Reading a Binder Interface: Working Problems on an Acetyltransferase Target

The target is a CatB-related O-acetyltransferase from Vibrio, possibly one domain of the full protein. Enzymes of this kind move acetyl groups onto hydroxyl groups. The binder is a minibinder of 78 residues. Every structure and every outcome here is a computer prediction, not a measurement, and any of them may be mistaken.

Target sequence: MGKISIGRFVNIFGPGTIISSIKSNIYISDFVSIGQNVSIQDSNHRLDRVSTTFAARDIYGGSVMDDVTSKGDIIIEEDVWIGSNSVILSGVTVGRGAVIAAGSVVTKNVGKYEIVGGNPAKYIKNRFSDTTIERLETEQWWKWSKEKILSNQKFFLEKIE

Starting design, our first working design: DDDLDTINIDEPFEVDKDKNVVKPRLTFDVDANGDQTVTVTFFSDDGDDDDDDDDAFGLAIVSSRTYKLERPSLSFKR

Modelled complex:
């Protein structure tokens, strides 16, 4: 347990960005961009005991692993952009192509191509029309070979709606 | 021709096959030259470690190493 997997064409910027896996896995897929001062951490203090303190570790000489919980894996799908100063909480999946506005706290899953923001993050809008989203999902450009990407500059640089 | 990958952390790390699973942390920063870096720290979940240098969770640091982030060129030579 405790794996961090990072795909290709990923940009993750410091200072301050931390990806930390203790009890579950964190997957950062291809073409993901992550700004500065972003927190992606899979573990929480327990909320289901008398105290939120690390009682096992600090009081009874046990393992801190008994003092922490996880709501499951964190999955950042392809082509997600996470704006600076954001927090992704345990167990969250951020759908392909989504945008997390700067300064957001993501407490729940985010749908594909959605733009969300705030604390807690809420839906703002989609990046594209439904027709464009369907076309991109059919094309599956994030799976293209490096050679195909390099030879398709117009596809990547032209504006679409 | 260069690879398009930006961070080469493709495989889980294990400290020892006969010991507990490592717990990874990636810390992204900027060095004095303005270059992006990543520090890869692995922690043990072995609760018997009395090391004074434990982090805030009480996990022992197994290893820590800082890398400059290599950004592959997307150039297409002609």
């Amino acid at each position: 347990m405790g794996k961090i997997s990072i795909g290709r064409f990923v940009n993750i910027f410091g200072p301050g960005t931390i990806i930390s896996s203790i009890k579950s896995n964190i997957y950062i897929s291809d073409f993901v961009s992550i700004g500065q001062n972003v927190s992606i951490q899979d573990s929480n203090h327990r909320l289901d005991r008398v105290s939120t303190t690390f009682a096992a570790r600090d009081i009874y000489g046990g393992s801190v692993m008994d003092d922490v919980t996880s709501k499951g894996d964190i999955i950042i799908e392809e082509d997600v952009w996470i704006g600076s100063n954001s927090v992704i909480l345990s167990g969250v999946t951020v759908g392909r192509g989504a945008v997390i506005a700067a300064g957001s706290v993501v407490t729940k899953n985010v749908g594909k191509y959605e733009i969300v923001g705030g604390n807690p993050a809420k839906y703002i809008k989609n990046r594209f029309s439904d027709t464009t989203i369907e076309r991109l999902e059919t094309e599956q450009w994030w799976k293209w070979s490096k050679e195909k990407i390099l030879s398709n500059q117009k596809f990547f640089l032209e504006k679409i709606e | 021709d260069d690879d398009l990958d930006t961070i080469n952390i493709d495989e889980p790390f294990e400290v020892d096959k006969d010991k507990n699973v490592v717990k990874p942390r990636l810390t992204f920063d900027v060095d004095a030259n303005g270059d992006q870096t990543v520090t890869v720290t692995f922690f043990s979940d072995d609760g018997d470690d009395d090391d004074d240098d434990d982090d805030a969770f009480g996990l022992a640091i197994v290893s820590s190493r800082t890398y400059k982030l290599e950004r592959p060129s997307l150039s297409f030579k002609r």

The site on the target is mostly strand and loop. Target strand residues K3 to I6, N11 to F13 and G16 to S21 supply much of it, with I4, I6, I12, I18 and I19 giving it a greasy character. Loops around M1, G2, F9, V10 and I22 border the strands, and R57, V64 and M65 come from helices. Positive charge sits at K3, R57 and K146.

In the starting model, binder strand 3 lies along target residues G16 to S21. Binder P24, L26 and F28 form backbone hydrogen bonds there, while L26 rests on target I4 and F28 on target I12, T17 and I19. Binder loop residue F57 covers target I22, F54 and V64. In each problem below, swaps are made together on the working design, which changes only when a variant is predicted to be better.

Problem: Does the P24V/D29H variant enhance binding of the binder to the target? Both positions are in binder strand 3. P24 touches target G2, K3, I4 and S21 and shares a backbone hydrogen bond with S21. D29 is only loosely near target G14 and P15.

Solution: Yes, it is predicted to enhance binding, and both swaps are carried forward. V24 keeps the S21 backbone bond and its contact with I4, but leaves the other neighbors. H29 is loosely near P15. Elsewhere, binder V22 now meets target M65, and D45 reaches S63 and V64. Those new contacts may explain the gain, though the two swaps can't be separated.

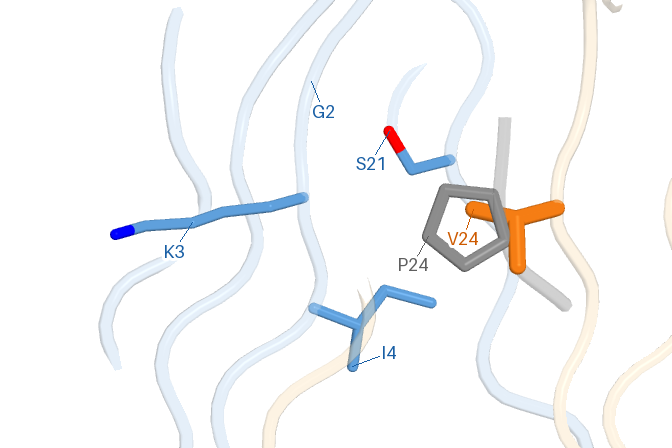
Close-up of P24V, with the old side chain in gray, the new one in orange and target residues G2, K3, I4 and S21 in blue. These views use one predicted model apiece and draw its polar contacts as dashes; the description keeps to bonds found in a majority of the models.

Problem: Would the F13W/L26R/F57S variant be a stronger or a weaker candidate for binding the target? Binder F13, in strand 2, sits on target I6 and pairs with it through the backbone. L26 covers target I4 and pairs with I19. F57 covers target I22, F54 and V68, and its backbone bonds to R57.

Solution: Much weaker, by prediction, so the working design stays. The model can't place this variant reliably, so there are no new contacts to read. One likely problem is R26, which brings a charge to a spot where leucine met greasy I4, but any of the three swaps could be responsible.

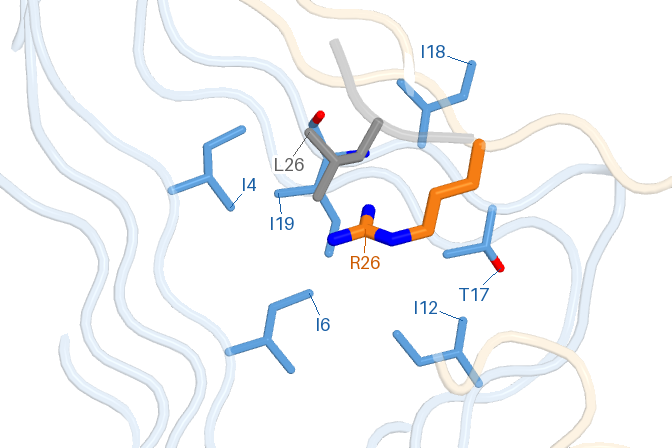
Close-up of L26R, the variant laid onto the earlier design's pose, with target residues I4, I6, I12, T17, I18 and I19.

Problem: Assess whether the F13M/K17R variant is likely to gain or lose affinity for the target. Binder F13 holds target I6 by side chain and backbone. K17, in a loop, is loosely near target G2 and I22.

Solution: Likely to lose a great deal of affinity, and neither swap is kept. No dependable placement comes out of the model. Methionine has no aromatic ring to lay against I6, which may matter here; K17R keeps the positive charge and looks the milder change, but its share is unknown.

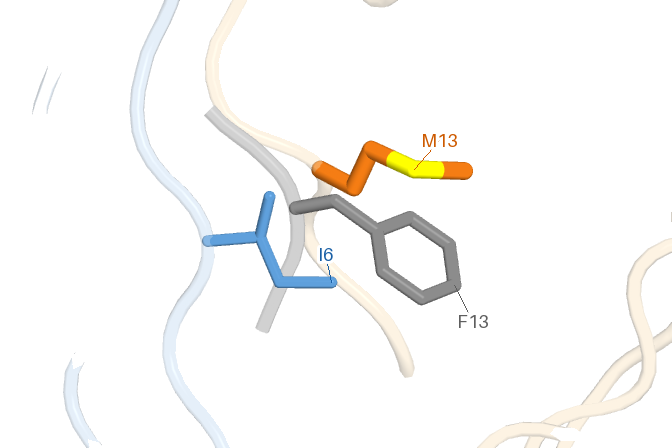
Close-up of F13M, with target residue I6.

Problem: True or false: compared with the working design, E14V/V15M changes binding to the target very little. Both residues are in binder strand 2. E14 lies on target K3 and forms a salt bridge with it; V15 shares a backbone hydrogen bond with target I4.

Solution: False; binding is predicted to deteriorate badly, and the working design is unchanged. The variant's position on the target is too uncertain to describe. Methionine is longer than valine and may crowd the strand beside I4. Valine also can't form the salt bridge, and the pair doesn't show which loss counts.

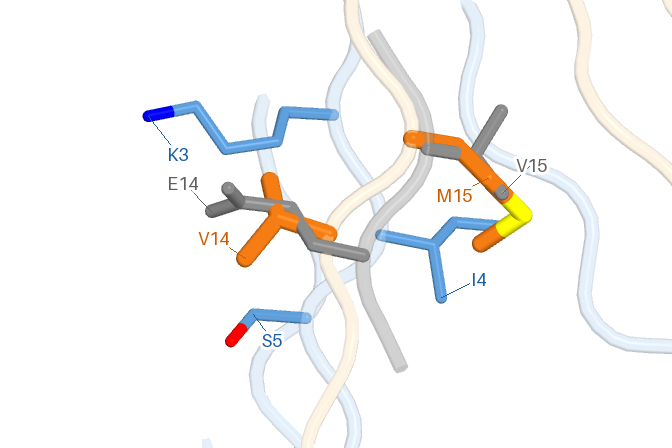
Close-up of E14V and V15M, with target residues K3, I4 and S5.

Problem: Does R25S/L26F make the binder–target association less stable? In binder strand 3, R25 lies over target I18 and S20, and L26 covers target I4 while pairing with I19.

Solution: Yes, the association is expected to become less stable, by a plain margin, so neither swap stays. S25 hydrogen-bonds to S20 but no longer covers I18. F26 keeps its old contacts and adds I6, and binder R71 gains a hydrogen bond to target N11. Serine may simply be too short to shield I18, although the larger F26 could also be at fault.

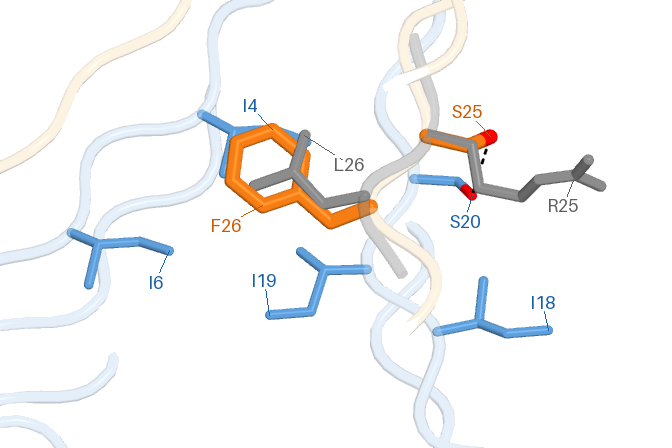
Close-up of L26F and R25S, with target residues I4, I6, I18, I19 and S20.

Problem: Predict the consequence of T6D/V15Q/R25Y for target engagement. Binder T6, in strand 1, has no steady contact with the target. V15 pairs with target I4 through the backbone, and R25 covers target I18 and S20.

Solution: Probably much weaker engagement; the working design holds its place. The model finds no trustworthy arrangement for the variant. Glutamine is longer and more polar than valine, a doubtful neighbor for I4, but with three swaps at once the cause stays open.

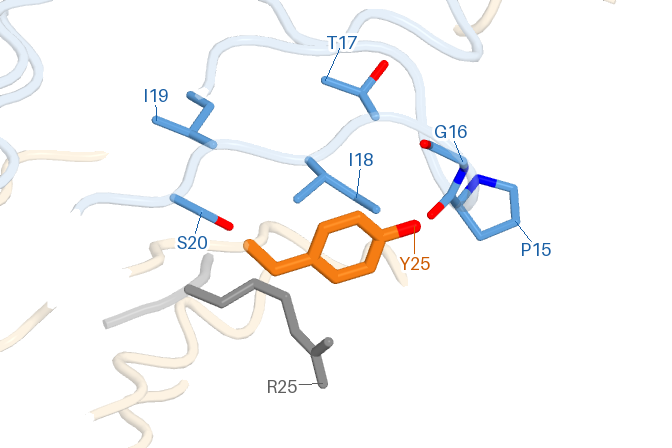
Close-up of R25Y, the variant laid onto the earlier design's pose, with target residues P15 to S20.

Problem: Does the D10E/F13Y variant enhance binding of the binder to the target? Binder D10, in a loop, rests against target F9. F13 sits on target I6 and pairs with its backbone.

Solution: No, it is predicted to reduce binding severely, and both swaps are dropped. Again the contacts can't be read with confidence. These are small changes: one extra carbon at position 10, one hydroxyl at position 13. The hydroxyl may be unwelcome beside greasy I6, but the pair leaves that unproven.

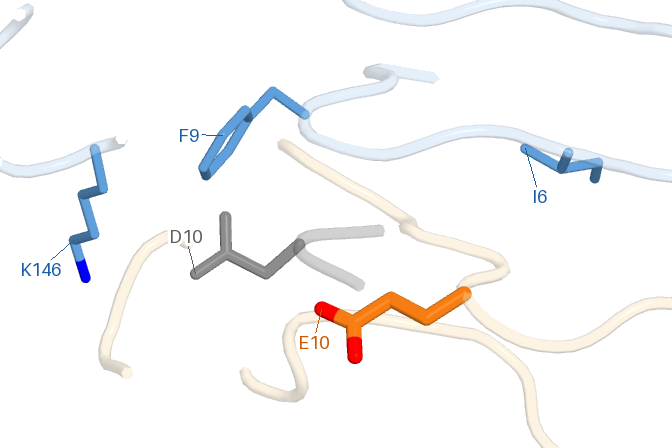
Close-up of D10E, the variant laid onto the earlier design's pose, with target residues I6, F9 and K146.

Problem: Would the D10W/P12Y variant be a stronger or a weaker candidate for binding the target? Binder D10 touches target F9, and its loop neighbor P12 touches target R8.

Solution: Far weaker, it seems from the model, so nothing is carried forward. The placement of the variant is unreliable. Both swaps put a bulky aromatic where a compact residue sat, and the loop may lack room for them.

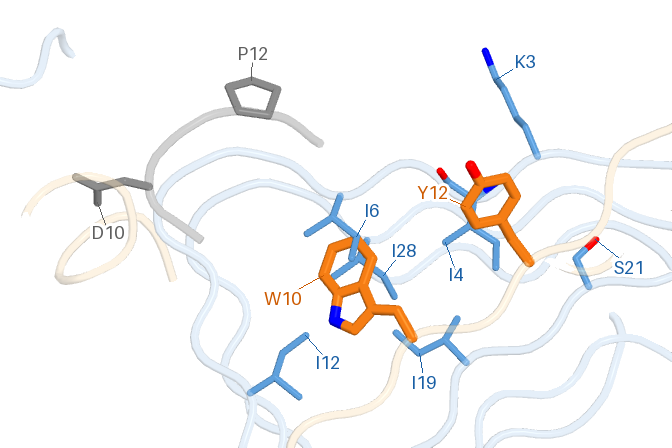
Close-up of D10W and P12Y, the variant laid onto the earlier design's pose, with target residues including K3, I4, I6 and I19.

Problem: Assess whether the I9M/H29D variant is likely to gain or lose affinity for the target. Binder I9, in a loop, shares backbone hydrogen bonds with target F9 and V10. H29 is loosely near target P15, and H29D restores the original aspartate.

Solution: Likely to gain affinity, and both swaps join the working design. M9 keeps its backbone bonds and now also covers V10; D29 is again loosely near G14 and P15. Binder R71 gains a hydrogen bond to target N11. Methionine's longer greasy chain probably helps it reach V10, though H29D may contribute.

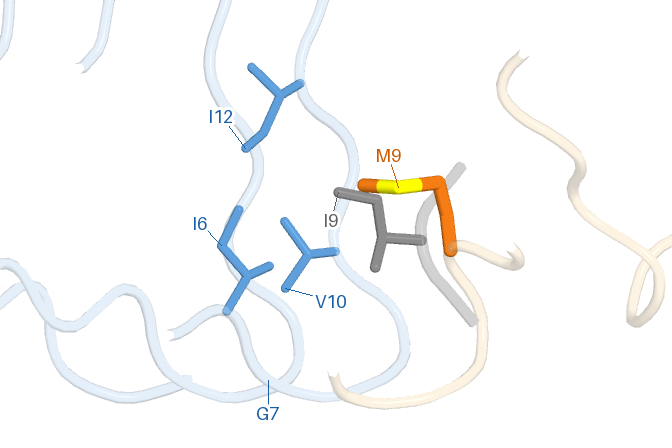
Close-up of I9M, with target residues I6, G7, V10 and I12.

Problem: True or false: compared with the working design, G47K/F57M/R71Q changes binding to the target very little. All three are binder loop positions. G47 is loosely near target R57. F57 covers target I22 and F54, with a backbone bond to R57. R71 contacts N11 and hydrogen-bonds to it and to the backbone of V10.

Solution: True, by prediction, and the working design stays as it is. K47 lies on R57 and D58 and bonds to the D58 backbone. M57 still covers I22 and F54 but loses the bond to R57, and Q71 has only loose contacts. Binder P72 now meets target F9 and N11. Gains and losses may roughly cancel.

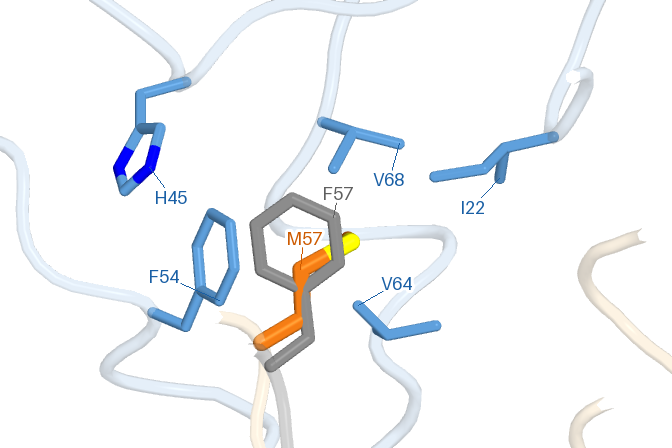
Close-up of F57M, with target residues I22, H45, F54, V64 and V68.

Problem: Does E11T/K17S make the binder–target association less stable? Binder E11, in a loop, is loosely near target G7 and R8. K17 lies on target M1 and G2, and its side chain bonds to the backbone of I22.

Solution: Yes, it is predicted to become less stable, and neither swap is kept. T11 remains a loose neighbor. S17 bonds to the backbone of M1 and G2 but no longer reaches I22. M9 gains target I6 and Q36 gains G14, while F57 loses I22 and R71 loses its bond to N11. Serine is much shorter than lysine, which probably explains the lost reach to I22.

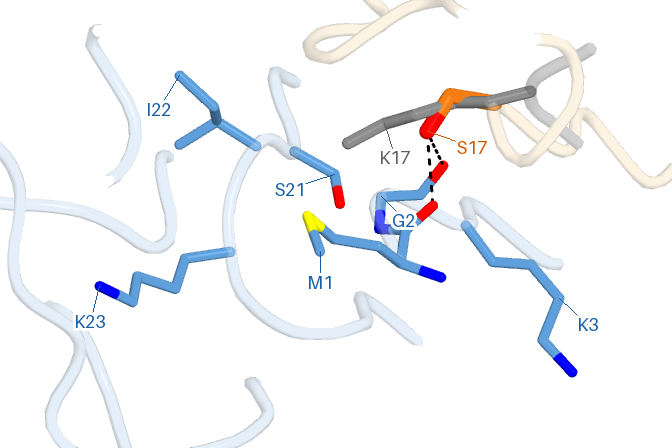
Close-up of K17S, with target residues M1, G2, K3, S21, I22 and K23.

Problem: Predict the consequence of D10L/P12W/D29T for target engagement. Binder D10 touches target F9, P12 touches target G7 and R8, and D29 is loosely near G14 and P15.

Solution: Probably much weaker engagement, with no change to the working design. The model doesn't settle on one placement. As with P12Y, a large aromatic at position 12 may be hard to fit, but the trio doesn't isolate it.

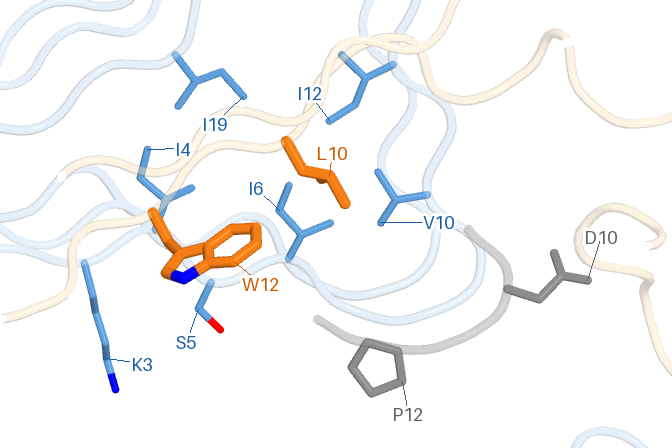
Close-up of P12W and D10L, the variant laid onto the earlier design's pose, with target residues including I4, I6, V10 and I19.

Problem: Does the D10L/D45I/L69M variant enhance binding of the binder to the target? Binder D10 touches target F9. D45, in a loop, forms a salt bridge with target R57, hydrogen-bonds to S63 and the V64 backbone, and lies against both. L69, in strand 5, is loosely near target I12.

Solution: No, the prediction is a large drop in binding, so all three swaps are set aside. New contacts can't be trusted. Isoleucine has no charge or polar group, so it can't replace D45's bonds, a plausible cause, though D10L is also present.

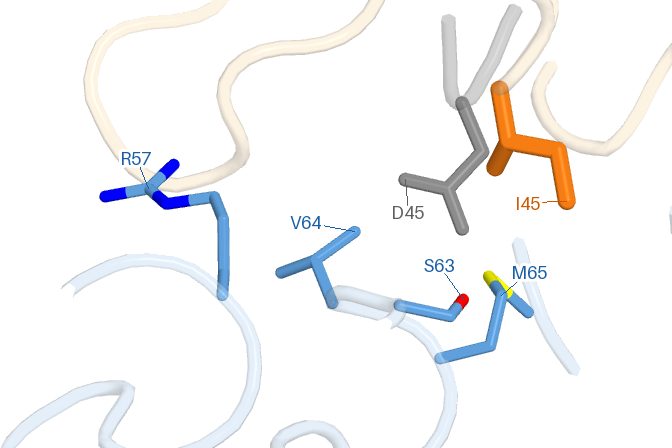
Close-up of D45I, with target residues R57, S63, V64 and M65.

Problem: Would the E11M/R25L variant be a stronger or a weaker candidate for binding the target? Binder E11 is loosely near target G7 and R8, and R25 covers target I18 and S20.

Solution: Neither; it is predicted to be about equivalent, and the working design is kept. M11 stays a loose neighbor, now also of F9. L25 still covers I18 and S20, while F57 loses its contact with I22. Leucine probably replaces the greasy part of arginine's coverage well enough.

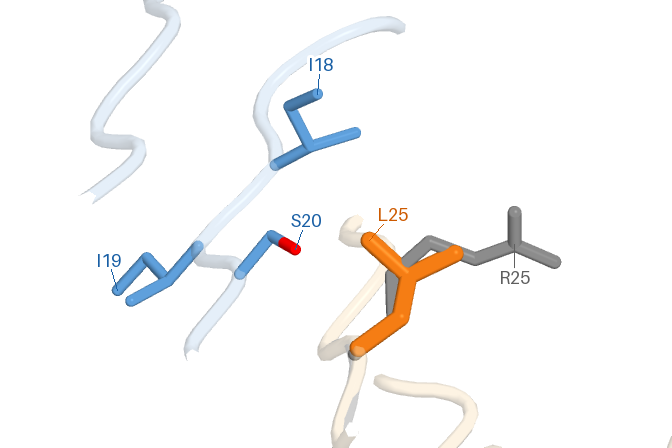
Close-up of R25L, with target residues I18, I19 and S20.

Problem: Assess whether the F28H/R71H variant is likely to gain or lose affinity for the target. Binder F28 covers target I12, T17 and I19 and pairs with G16 and T17. R71 contacts N11 and bonds to it and to the V10 backbone.

Solution: Likely to lose much affinity, and neither swap goes forward. The variant has no well-defined position on the target. Histidine is smaller and more polar than phenylalanine, probably a poor match for two isoleucines, but R71H could share the blame.

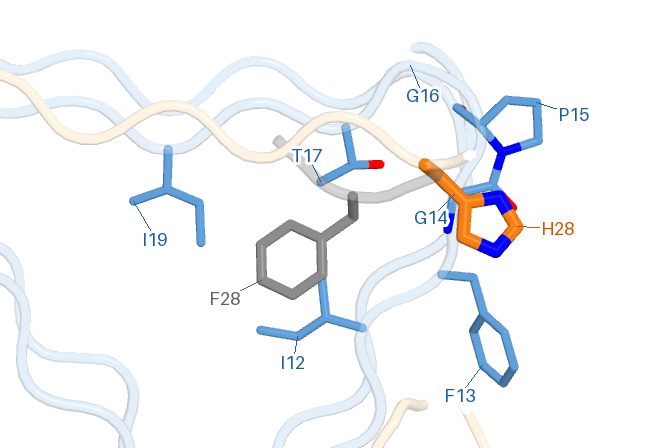
Close-up of F28H, the variant laid onto the earlier design's pose, with target residues I12 to T17 and I19.

Problem: True or false: compared with the working design, E14K/V24T changes binding to the target very little. Binder E14 lies on target K3 and S5 and bridges to K3. V24 covers target I4 and pairs with S21.

Solution: True, as far as the model can tell, and the working design remains. K14 can't bridge to another lysine and is only loosely near I4 and S5. T24 keeps V24's contacts and bonds to the G2 backbone. Binder V15 gains I4, K17's side chain trades the backbone of I22 for that of M1, and D45 loses V64. The new contacts may offset the lost salt bridge.

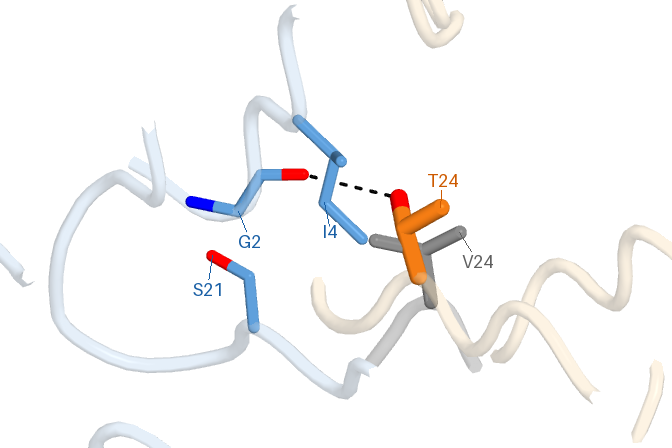
Close-up of V24T, with target residues G2, I4 and S21.

Problem: Does P12G/R25E/F57M make the binder–target association less stable? Binder P12 touches target G7 and R8, R25 covers target I18 and S20, and F57 covers I22 and F54 with a backbone bond to R57.

Solution: No, the association is predicted to become more stable, and all three swaps are carried forward. G12 is only loosely near I6, G7 and R8. E25 keeps both contacts and adds a hydrogen bond to S20. M57 keeps all of F57's contacts. The S20 bond is the clearest gain and a likely contributor, but the three swaps aren't separated.

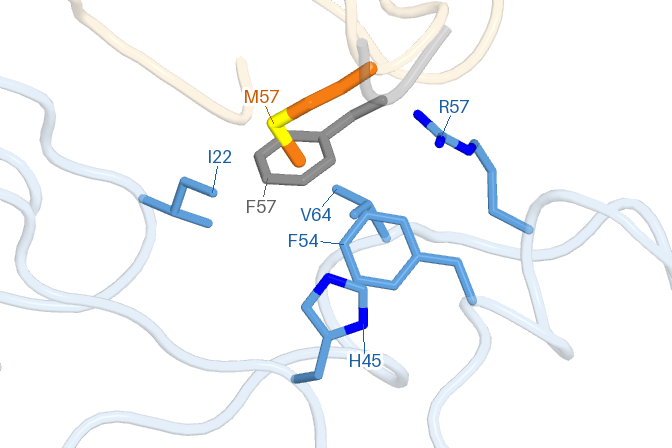
Close-up of F57M, with target residues I22, H45, F54, R57 and V64.

Problem: Predict the consequence of N20L/S73P for target engagement. Both are binder loop positions. N20 has no steady contact with the target, and S73 is loosely near target F9 and K146.

Solution: Probably much weaker engagement, so the working design is unchanged. Neither new residue has a steady contact, and the whole binder settles differently on the target. The contacts at these two positions don't explain so large a drop.

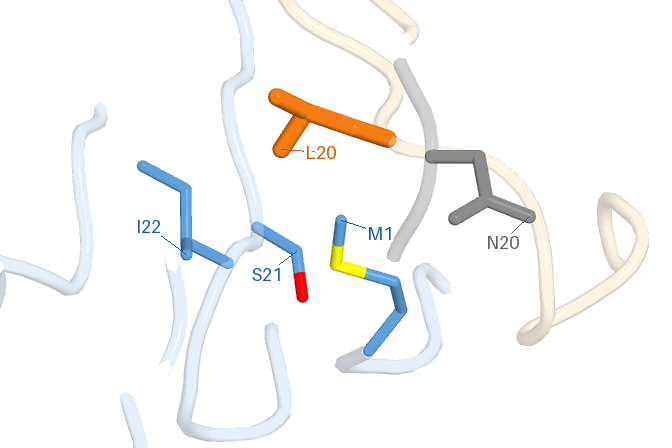
Close-up of N20L, the old binder laid onto the new pose, with target residues M1, S21 and I22.

Problem: Does the F13V/K17S variant enhance binding of the binder to the target? Binder F13 sits on target I6 and pairs with its backbone. K17 lies on target G2, and its side chain bonds to the I22 backbone.

Solution: No, it is predicted to reduce binding sharply, and both swaps are rejected. V13 keeps the backbone pairing but loses the side-chain contact with I6. S17 bonds to the G2 backbone instead of I22's. M9 gains I6, and E14 loses S5. Valine is smaller than phenylalanine and probably leaves I6 less covered, though K17S may add to the loss.

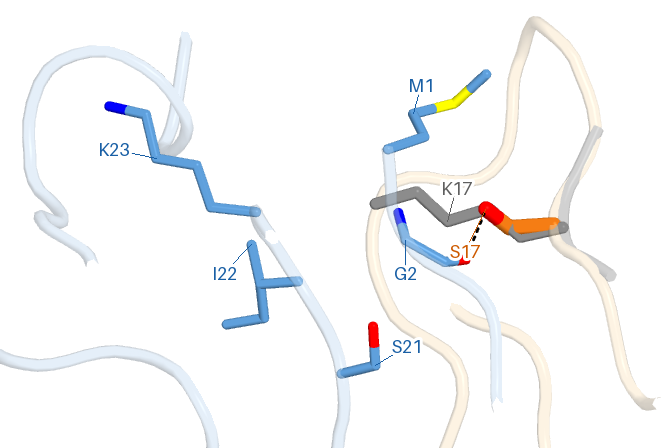
Close-up of K17S, with target residues M1, G2, S21, I22 and K23.

The best design overall is therefore the working design with P12G/R25E/F57M in place. Against the start it carries I9M, P12G, P24V, R25E and F57M, and it is predicted to be far better.

Final design: DDDLDTINMDEGFEVDKDKNVVKVELTFDVDANGDQTVTVTFFSDDGDDDDDDDDAMGLAIVSSRTYKLERPSLSFKR

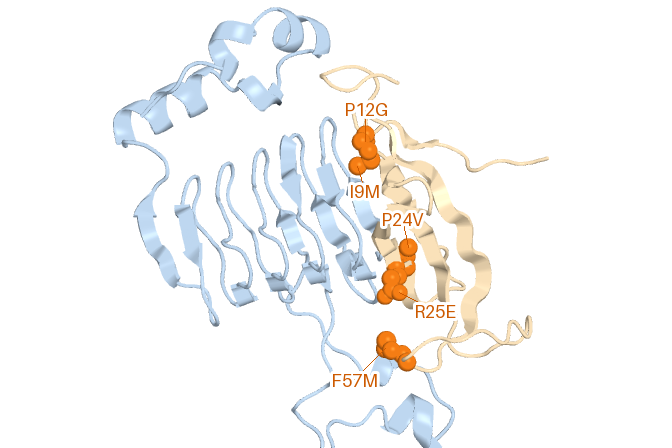
The whole final complex, target in pale blue and binder in pale orange, with the side chains that differ from the start shown as orange spheres.

What does this target want from a binder? The predictions favor a strand laid along target G16 to S21, with greasy side chains facing its isoleucines. Binder L26, over I4, and F28, over I12 and I19, fill that role. Arginine or phenylalanine at 26 and histidine at 28 all appear in weaker variants. Binder F13, on target I6, looks least tolerant: tryptophan, methionine, tyrosine and valine all accompany large predicted losses, even though valine keeps the backbone pairing. Each had company, so the evidence is consistent rather than conclusive.

Around this core, the needs differ. Position 25 favors a side chain that still covers I18, and glutamate, which also bonds to S20, is in the best design. Position 24 accepts valine or threonine, and position 57 accepts methionine. Position 9 seems to suit a long greasy chain near V10. V15 is best left small, since longer methionine and glutamine both come with large losses. D45 is worth keeping for its polar contacts with R57, S63 and V64, and K17 for its reach to I22. The salt bridge from E14 to K3 looks useful but replaceable, because lysine there, alongside V24T, holds level.

The predictions also advise against bulky aromatics at position 12, where glycine is in the best design, and against replacing D10, since glutamate, tryptophan and leucine all go with heavy losses. Finally, N20L/S73P is a warning that positions with little contact can still matter.